User: The target is the molybdate transport system regulatory protein of the Rhizobium/Agrobacterium group, possibly just one domain: MLAEVQINVLLKPGLAIGPDTIGLLSAIADTGSITAAARASSISYKKAWHMVDRLNTSFKKPLVSTTKGGDRRGGAILTDMGAEVMTLYRAILTAAASRPKELQKLLALTA

The starting minibinder is: SGEKKKQARAALERHAEKLAKVKSIAEARAVANELAKELHERDLDNVGELIKVPAVSRFEASGGVLREKKFDLALDKQGQVKLNIEIQPLN

Modelled complex:
Amino acid sequence: MLAEVQINVLLKPGLAIGPDTIGLLSAIADTGSITAAARASSISYKKAWHMVDRLNTSFKKPLVSTTKGGDRRGGAILTDMGAEVMTLYRAILTAAASRPKELQKLLALTA
Amino acid sequence: SGEKKKQARAALERHAEKLAKVKSIAEARAVANELAKELHERDLDNVGELIKVPAVSRFEASGGVLREKKFDLALDKQGQVKLNIEIQPLN
């Protein structure tokens, strides 16, 4: 008897942050691997890499750092900026009132 | 049935009107959950068809940011109430 709620923040043309993108970042943080995160998120490896690449080029700094050669040895982590993006998104979602300061901070991180 | 669909749509429309007045995401969730509860209690969550109502927008200005919150409210074929919220800064 509960509604399913999805929240997307459209930061600029071609860049939205929502359950799909945040879920992938969280899965990367949890697993240490884009391959494992894609599996956990029920999306293809190709799509997961496309999302990561778009995120990494859309913000002033990359959100996900990989070892040389991709995530072949499970070498993917959130950067400090990736963690901050997740924190700001969650703050926007969980506030009992509108959170314009957090939205402004998130906008300031975009390129 | 056509009558259940009409009643479910009317319930969605009433709750969508409430979404234009919410002041927080928590309030929007509460409105959507009230709809889900009403549809279940009235046996209206088994229509078997997607029912969507027009999106409702609320515009806010605070801290130098003008933004639109767009609310899309629907009942899917499985009887799940879905609320999609899109937040877009406008300046």
């Amino acid at each position: 008897m509960l509604a399913e709620v999805q929240i997307n923040v459209l930061l600029k043309p071609g860049l939205a942050i929502g359950p799909d993108t945040i879920g992938l970042l969280s899965a990367i943080a949890d697993t240490g691997s884009i391959t494992a995160a894609a599996r956990a998120s029920s999306i293809s490896y190709k799509k997961a890499w496309h999302m990561v690449d778009r995120l990494n080029t859309s913000f002033k700094k990359p959100l996900v750092s990989t070892t040389k050669g991709g995530d072949r040895r499970g070498g993917a982590i959130l950067t400090d900026m990736g963690a901050e993006v997740m924190t700001l998104y969650r703050a926007i979602l969980t506030a009992a009132a509108s959170r314009p300061k957090e939205l402004q901070k998130l906008l300031a991180l975009t390129a | 049935s056509g009558e259940k669909k009409k009643q479910a749509r009317a319930a969605l429309e009433r709750h969508a009107e409430k979404l234009a007045k919410v002041k927080s995401i928590a309030e929007a969730r509460a409105v959507a959950n009230e709809l889900a509860k009403e549809l279940h209690e009235r046996d209206l969550d088994n229509v078997g068809e997607l029912i969507k109502v027009p999106a409702v927008s609320r515009f806010e200005a605070s801290g130098g940011v003008l933004r639109e919150k767009k609310f899309d409210l629907a009942l899917d074929k499985q009887g799940q109430v879905k609320l999609n919220i899109e937040i877009q800064p406008l300046n």

Where do they meet?

Reply: The binder's third strand pairs with the target strand running from Glu4 to Leu10, and its second helix lies over the target's N-terminus. Its first two strands reach a loop and helix around target Ser98, Pro100 and Leu103. Every structure and binding outcome here is computed, not measured.

User: Does the A32E/R67E/E86P variant bind less well than the starting design?

Reply: Yes, far less well, with no reliable predicted pose. On the binder's second strand, Arg67 originally hydrogen-bonds to target Ser98 and touches Leu103, while Ala32 and Glu86 only graze the target. Charge reversal could hurt, as could proline in the pairing strand, but these effects can't be separated.

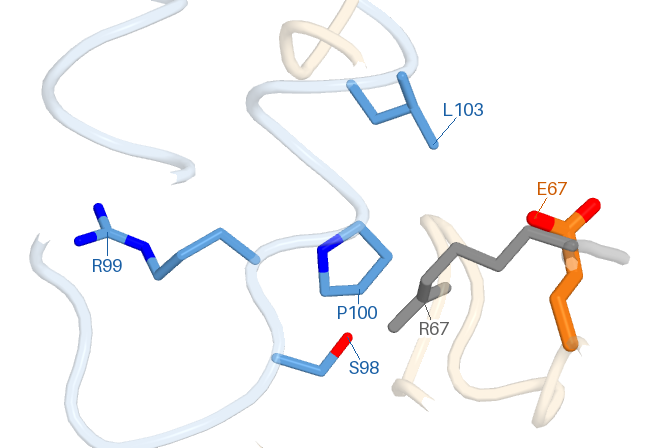
R67E overlaid on the earlier pose near target Ser98 and Leu103, with the old side chain gray, the new one orange and target residues blue. In every panel, a dashed line is a polar contact in that particular model; the description keeps to bonds found in a majority of the models.

User: Does binding survive N84Q/I85T/I87T intact?

Reply: No, predicted binding collapses, leaving no trustworthy pose. In the binder's pairing strand, Asn84 hydrogen-bonds to target Asn8, and Ile85 and Ile87 rest against target Ile7 and Val9. Threonine suits strands but is smaller and more polar, so it may cover those hydrophobic residues poorly.

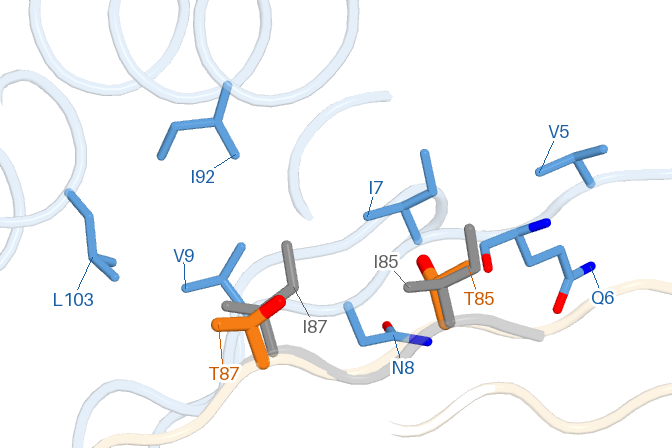
I85T and I87T overlaid on the earlier pose beside target Ile7 and Val9.

User: What's the effect of L50Y/R67I/P89I?

Reply: Positive, by prediction, so this becomes the running best. Binder residue 67 trades its bond to target Ser98 for packing against Pro100, keeping Leu103. Residue 89, on the third strand, moves from target Leu107 to Leu103 and Gln104. Binder Ile87 also reaches Leu103, and Lys82 gains a salt bridge with target Glu4. Loop residue 50 makes no lasting contact either way. A hydrophobic cluster around Leu103 plausibly helps, though no single mutation can take credit.

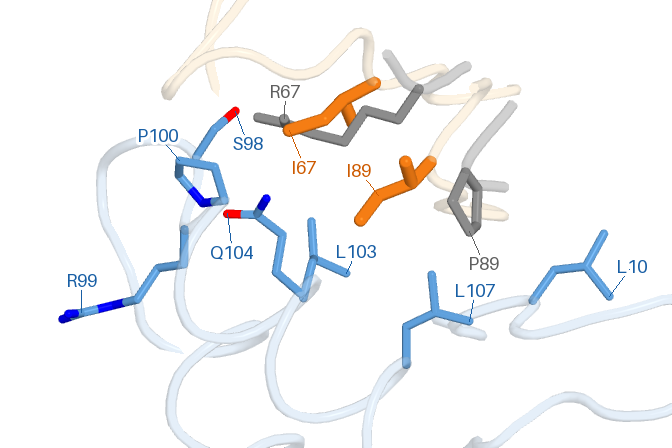
R67I and P89I with target Pro100, Leu103, Gln104 and Leu107.

User: Does Q80E/L83I/I87N retain, exceed or fall short of the running best's binding?

Reply: It falls far short in the prediction, with no dependable pose. Binder Gln80 sits against target Glu4, which glutamate might repel. Leu83 covers target Val5, and Ile87 lies against Ile7 and Leu103, oily surroundings for asparagine. Any of these could contribute.

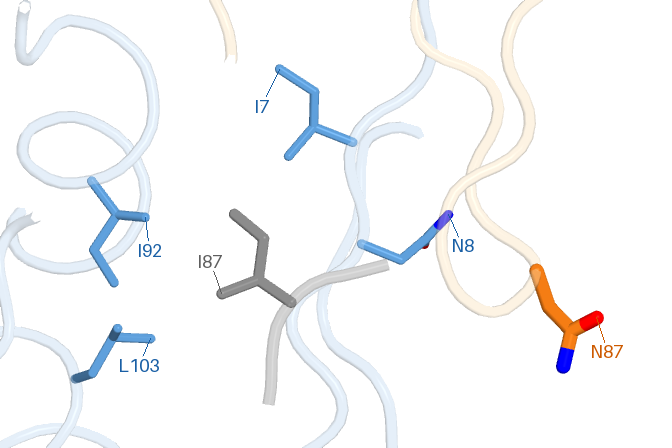
I87N overlaid on the earlier pose near target Ile7 and Leu103.

User: Does Q80W lose or gain affinity?

Reply: Neither, as modelled, and it isn't kept. On the binder's third strand, Gln80 hydrogen-bonds to the backbone of target Leu2 and touches Glu4, whereas tryptophan merely brushes Leu2. Those glutamine contacts appear dispensable.

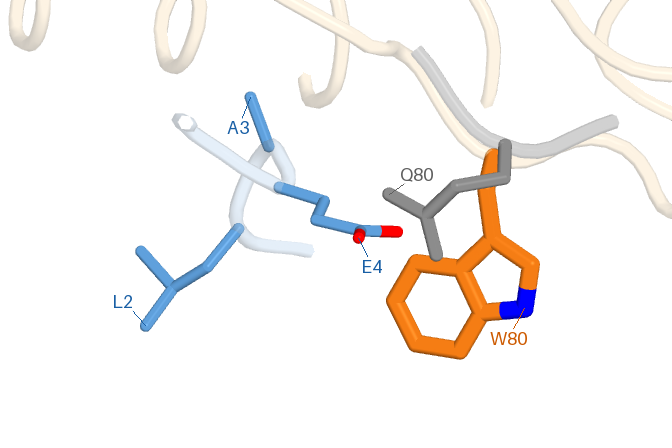
Q80W beside target Leu2, Ala3 and Glu4.

User: What is the net effect of R29I/Q80L/I87Y?

Reply: A predicted loss, so the running best stands. Binder residue 29, in the second helix, still touches target Val5, and Leu80 keeps Glu4 but loses the bond to Leu2. Tyr87 preserves strand pairing and contact with target Ile7, but exchanges Leu103 for Val9 and Ile92. Since position 80 tolerates tryptophan, leaving Leu103 is a likelier cause, though unproven.

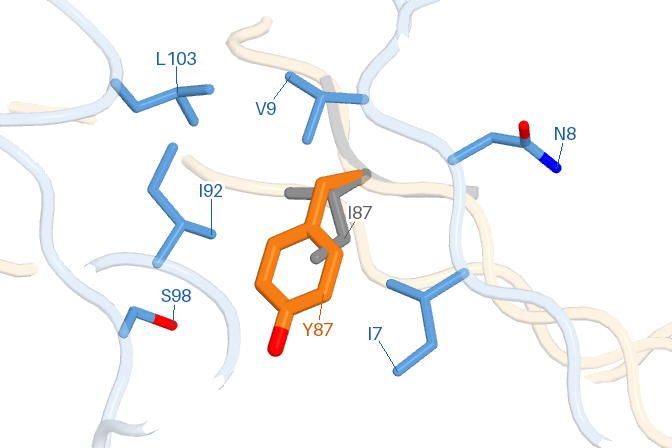
I87Y among target Ile7, Val9, Ile92 and Leu103.

User: Does I85S/E86I/Q88F bind less well than the running best?

Reply: Yes, far less well by prediction, and no credible pose emerges. Binder Glu86 and Gln88 both lean on target Leu10, which might welcome hydrophobic replacements. But serine removes most of the side chain with which Ile85 covers target Ile7, perhaps outweighing any benefit.

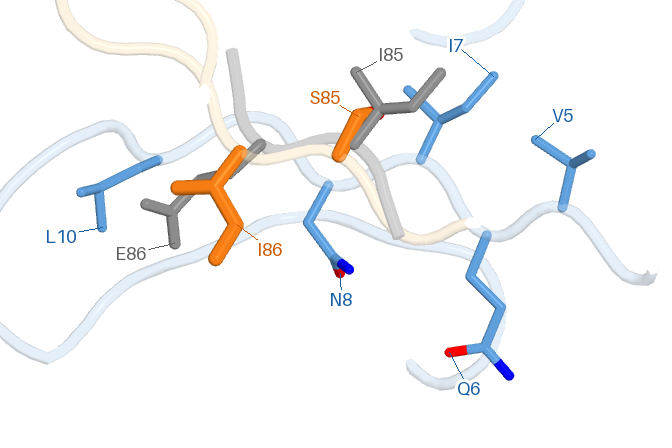
I85S and E86I overlaid on the earlier pose near target Ile7 and Leu10.

User: Does binding come through S62Y/Q80K/L83R intact?

Reply: No, computed binding weakens drastically and the pose is uncertain. Binder Ser62 only skims target Pro100, and Gln80 has already proved replaceable. Suspicion falls on arginine at 83, which brings a charge to where leucine meets target Val5, but this round doesn't isolate it.

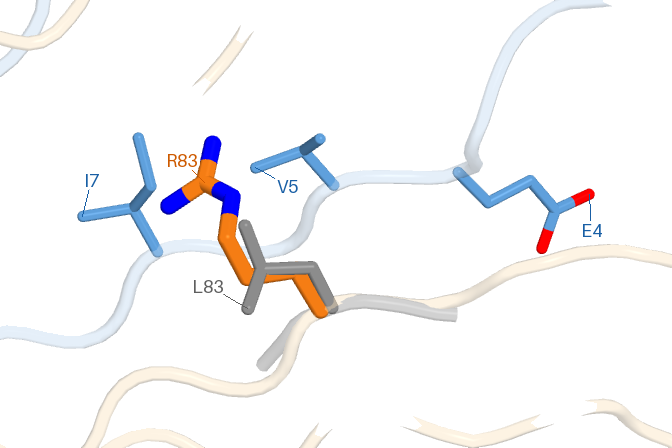
L83R overlaid on the earlier pose beside target Glu4, Val5 and Ile7.

User: What's the effect of K69Y?

Reply: Positive, the model predicts, making this the running best. On the binder's second strand, Lys69 hydrogen-bonds to target Ser98, which tyrosine scarcely touches. Binder Glu60 loses its bond to Ser98 too. Meanwhile, binder Phe59 settles against Ser98, Ala61 against Pro100 and Ile85 against Val5. The benefit therefore seems indirect, with snugger packing replacing polar contacts.

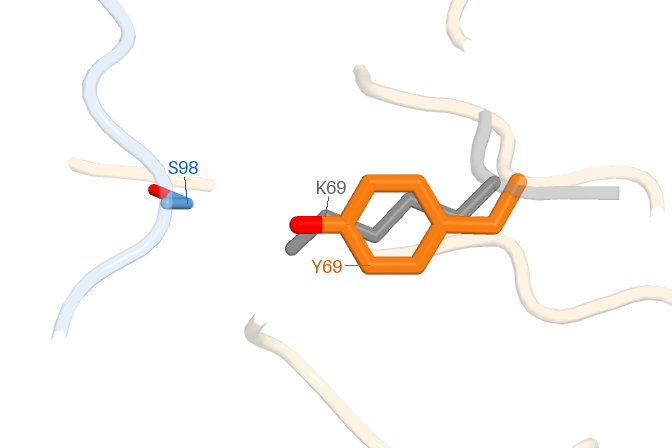
K69Y next to target Ser98.

User: Does S62R/I67F/I87G match, exceed or fall short of the running best?

Reply: It is predicted to fall far short, without a convincing pose. Binder Ile67 and Ile87 both press on target Leu103. Glycine strips one side chain away and favors strands poorly, while phenylalanine may crowd the other position. The role of arginine at 62, near target Pro100, is unclear.

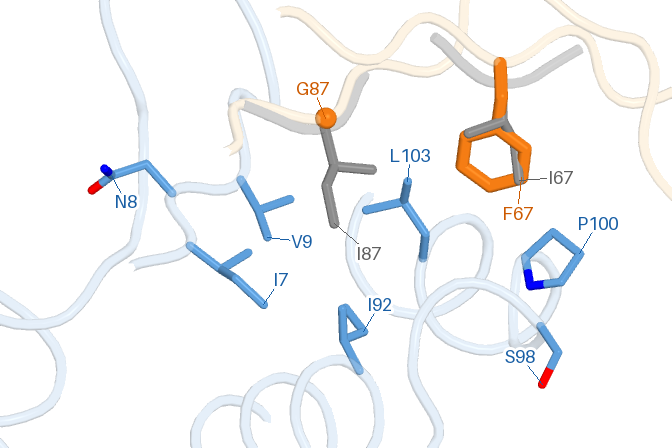
I67F and I87G with target Ile7, Pro100 and Leu103.

User: Is affinity lost or gained with L83Y/I85R/Q88Y?

Reply: Predicted affinity drops steeply, and the binder can't be placed with confidence. Its Leu83 and Ile85 cover target Val5 and Ile7, while Gln88 touches Leu10. A bulky ring and a charged side chain probably fit badly over the Val5 and Ile7 patch.

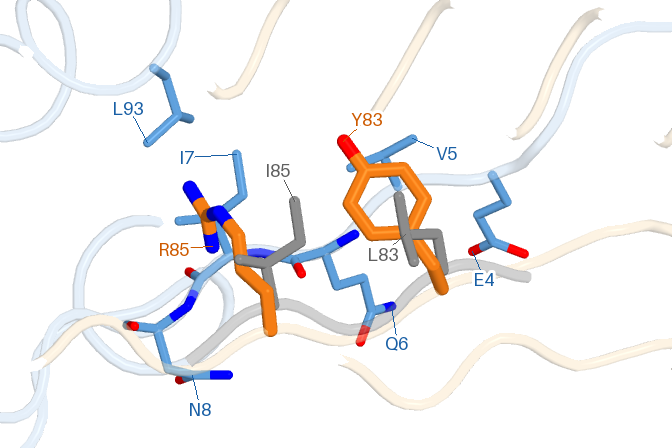
L83Y and I85R overlaid on the earlier pose near target Val5 and Ile7.

User: What net effect does A36S have?

Reply: Essentially none is predicted, and it isn't adopted. At this spot in the binder's second helix, alanine and serine alike just graze target Met1, Leu2 and Ala3, so an added hydroxyl seems to matter little.

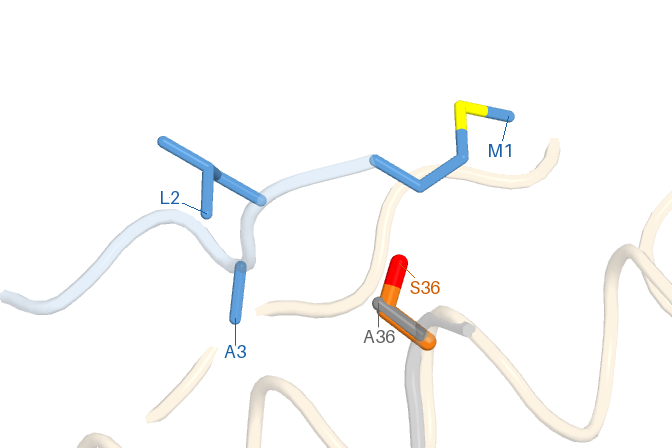
A36S beside target Met1, Leu2 and Ala3.

User: Does K37G bind less well than the running best?

Reply: No, it is expected to bind about as well, so Lys37 stays. Both residues make only glancing contact with target Met1. Glycine can destabilize a helix, but no binding cost shows here.

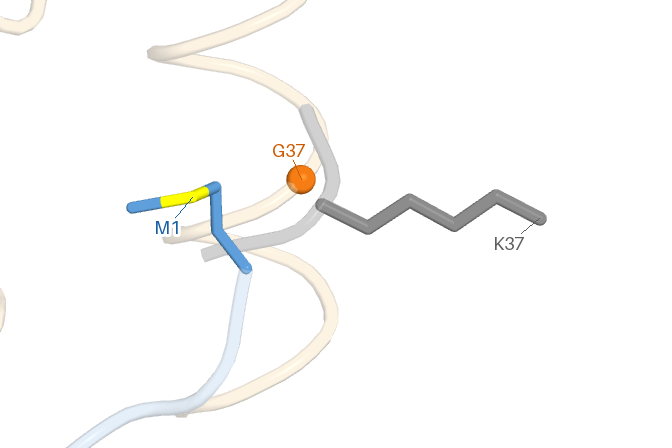
K37G near target Met1.

User: Does binding survive I85Y intact?

Reply: No, it weakens sharply in the prediction. Binder Tyr85 keeps the backbone hydrogen bonds to target Gln6 and Asn8 and still touches Ile7, but loses Val5. This lone mutation shows that the side chain matters even when strand pairing persists. Isoleucine's compact, branched shape presumably fits better, consistent with the losses in rounds containing threonine, serine or arginine here.

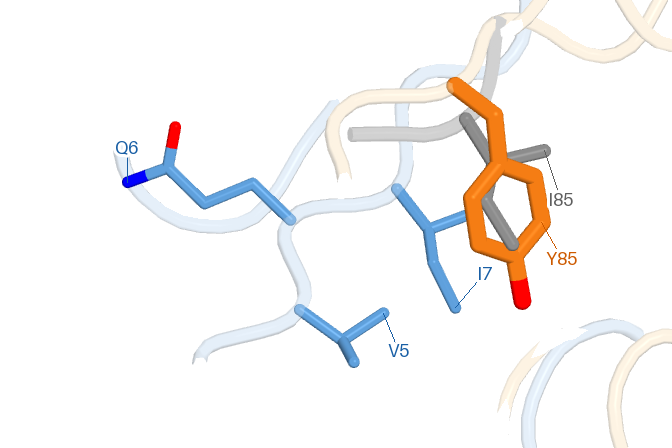
I85Y against target Val5, Gln6 and Ile7.

User: What does H40I do to binding?

Reply: Neutral is the prediction, so it isn't carried forward. Histidine and isoleucine both rest on target Met1 from the binder's second helix. Extra hydrophobicity apparently earns little at this chain end.

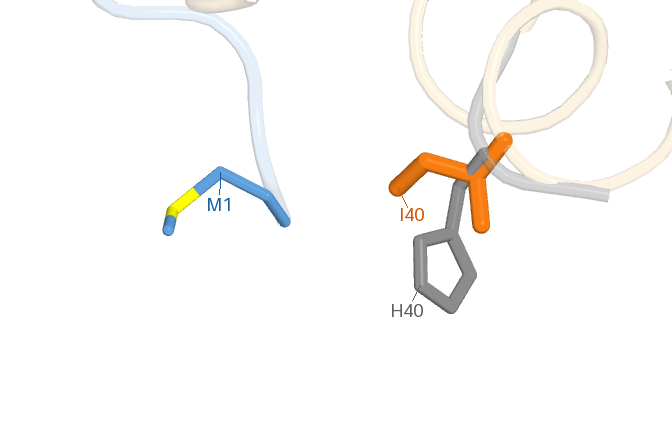
H40I beside target Met1.

User: Does V81F retain, exceed or fall short of the running best's binding?

Reply: It roughly retains the predicted binding and isn't kept. Phenylalanine still touches target Ala3, but binder residue 81 loses its backbone pairing with Glu4, and Gln80 lets go of Leu2 and Glu4. Binder Ala36, Lys82 and Ile87 gain packing on target Ala3, Gln6 and Val9 respectively, which may compensate.

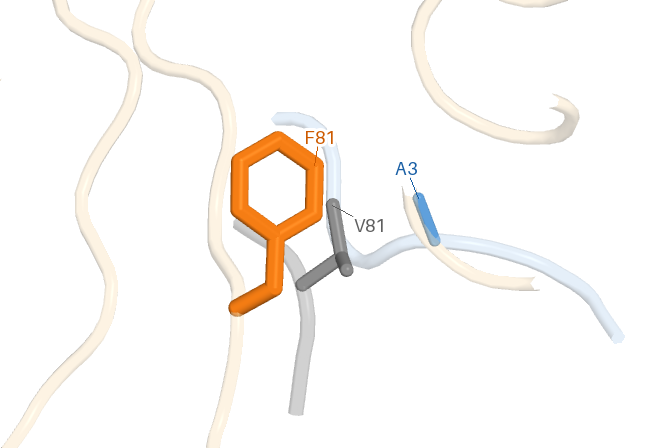
V81F next to target Ala3.

User: Which design is best overall?

Reply: The one carrying L50Y/R67I/K69Y/P89I, which has a confidently modelled interface and is predicted to bind far better than the start: SGEKKKQARAALERHAEKLAKVKSIAEARAVANELAKELHERDLDNVGEYIKVPAVSRFEASGGVLIEYKFDLALDKQGQVKLNIEIQILN

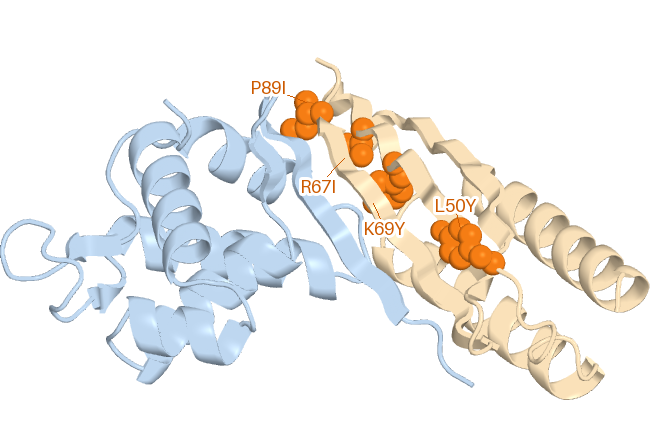
The final complex, with the target pale blue, the binder pale orange and the side chains that differ from the start as orange spheres.

User: What does this target want from a binder?

Reply: The predictions favor a strand that pairs with target Glu4 to Leu10 and lays aliphatic side chains over Val5, Ile7 and Leu103: leucine at binder position 83, isoleucine at 85 and 87. The evidence is firmest for 85, since the other two only change alongside further mutations.

They also favor packing around target Pro100 and Leu103, with isoleucines at binder 67 and 89, which arrive together with Tyr50. Tyrosine at 69 is preferred to lysine, even at the cost of hydrogen bonds to target Ser98.

Binder positions 36, 37, 40, 80 and 81, near the target's N-terminus, tolerate the single mutations tried but offer no clear gain. What the predictions suggest avoiding is polar, charged, tiny or aromatic replacements at 83, 85 and 87, and possibly proline within the pairing strand.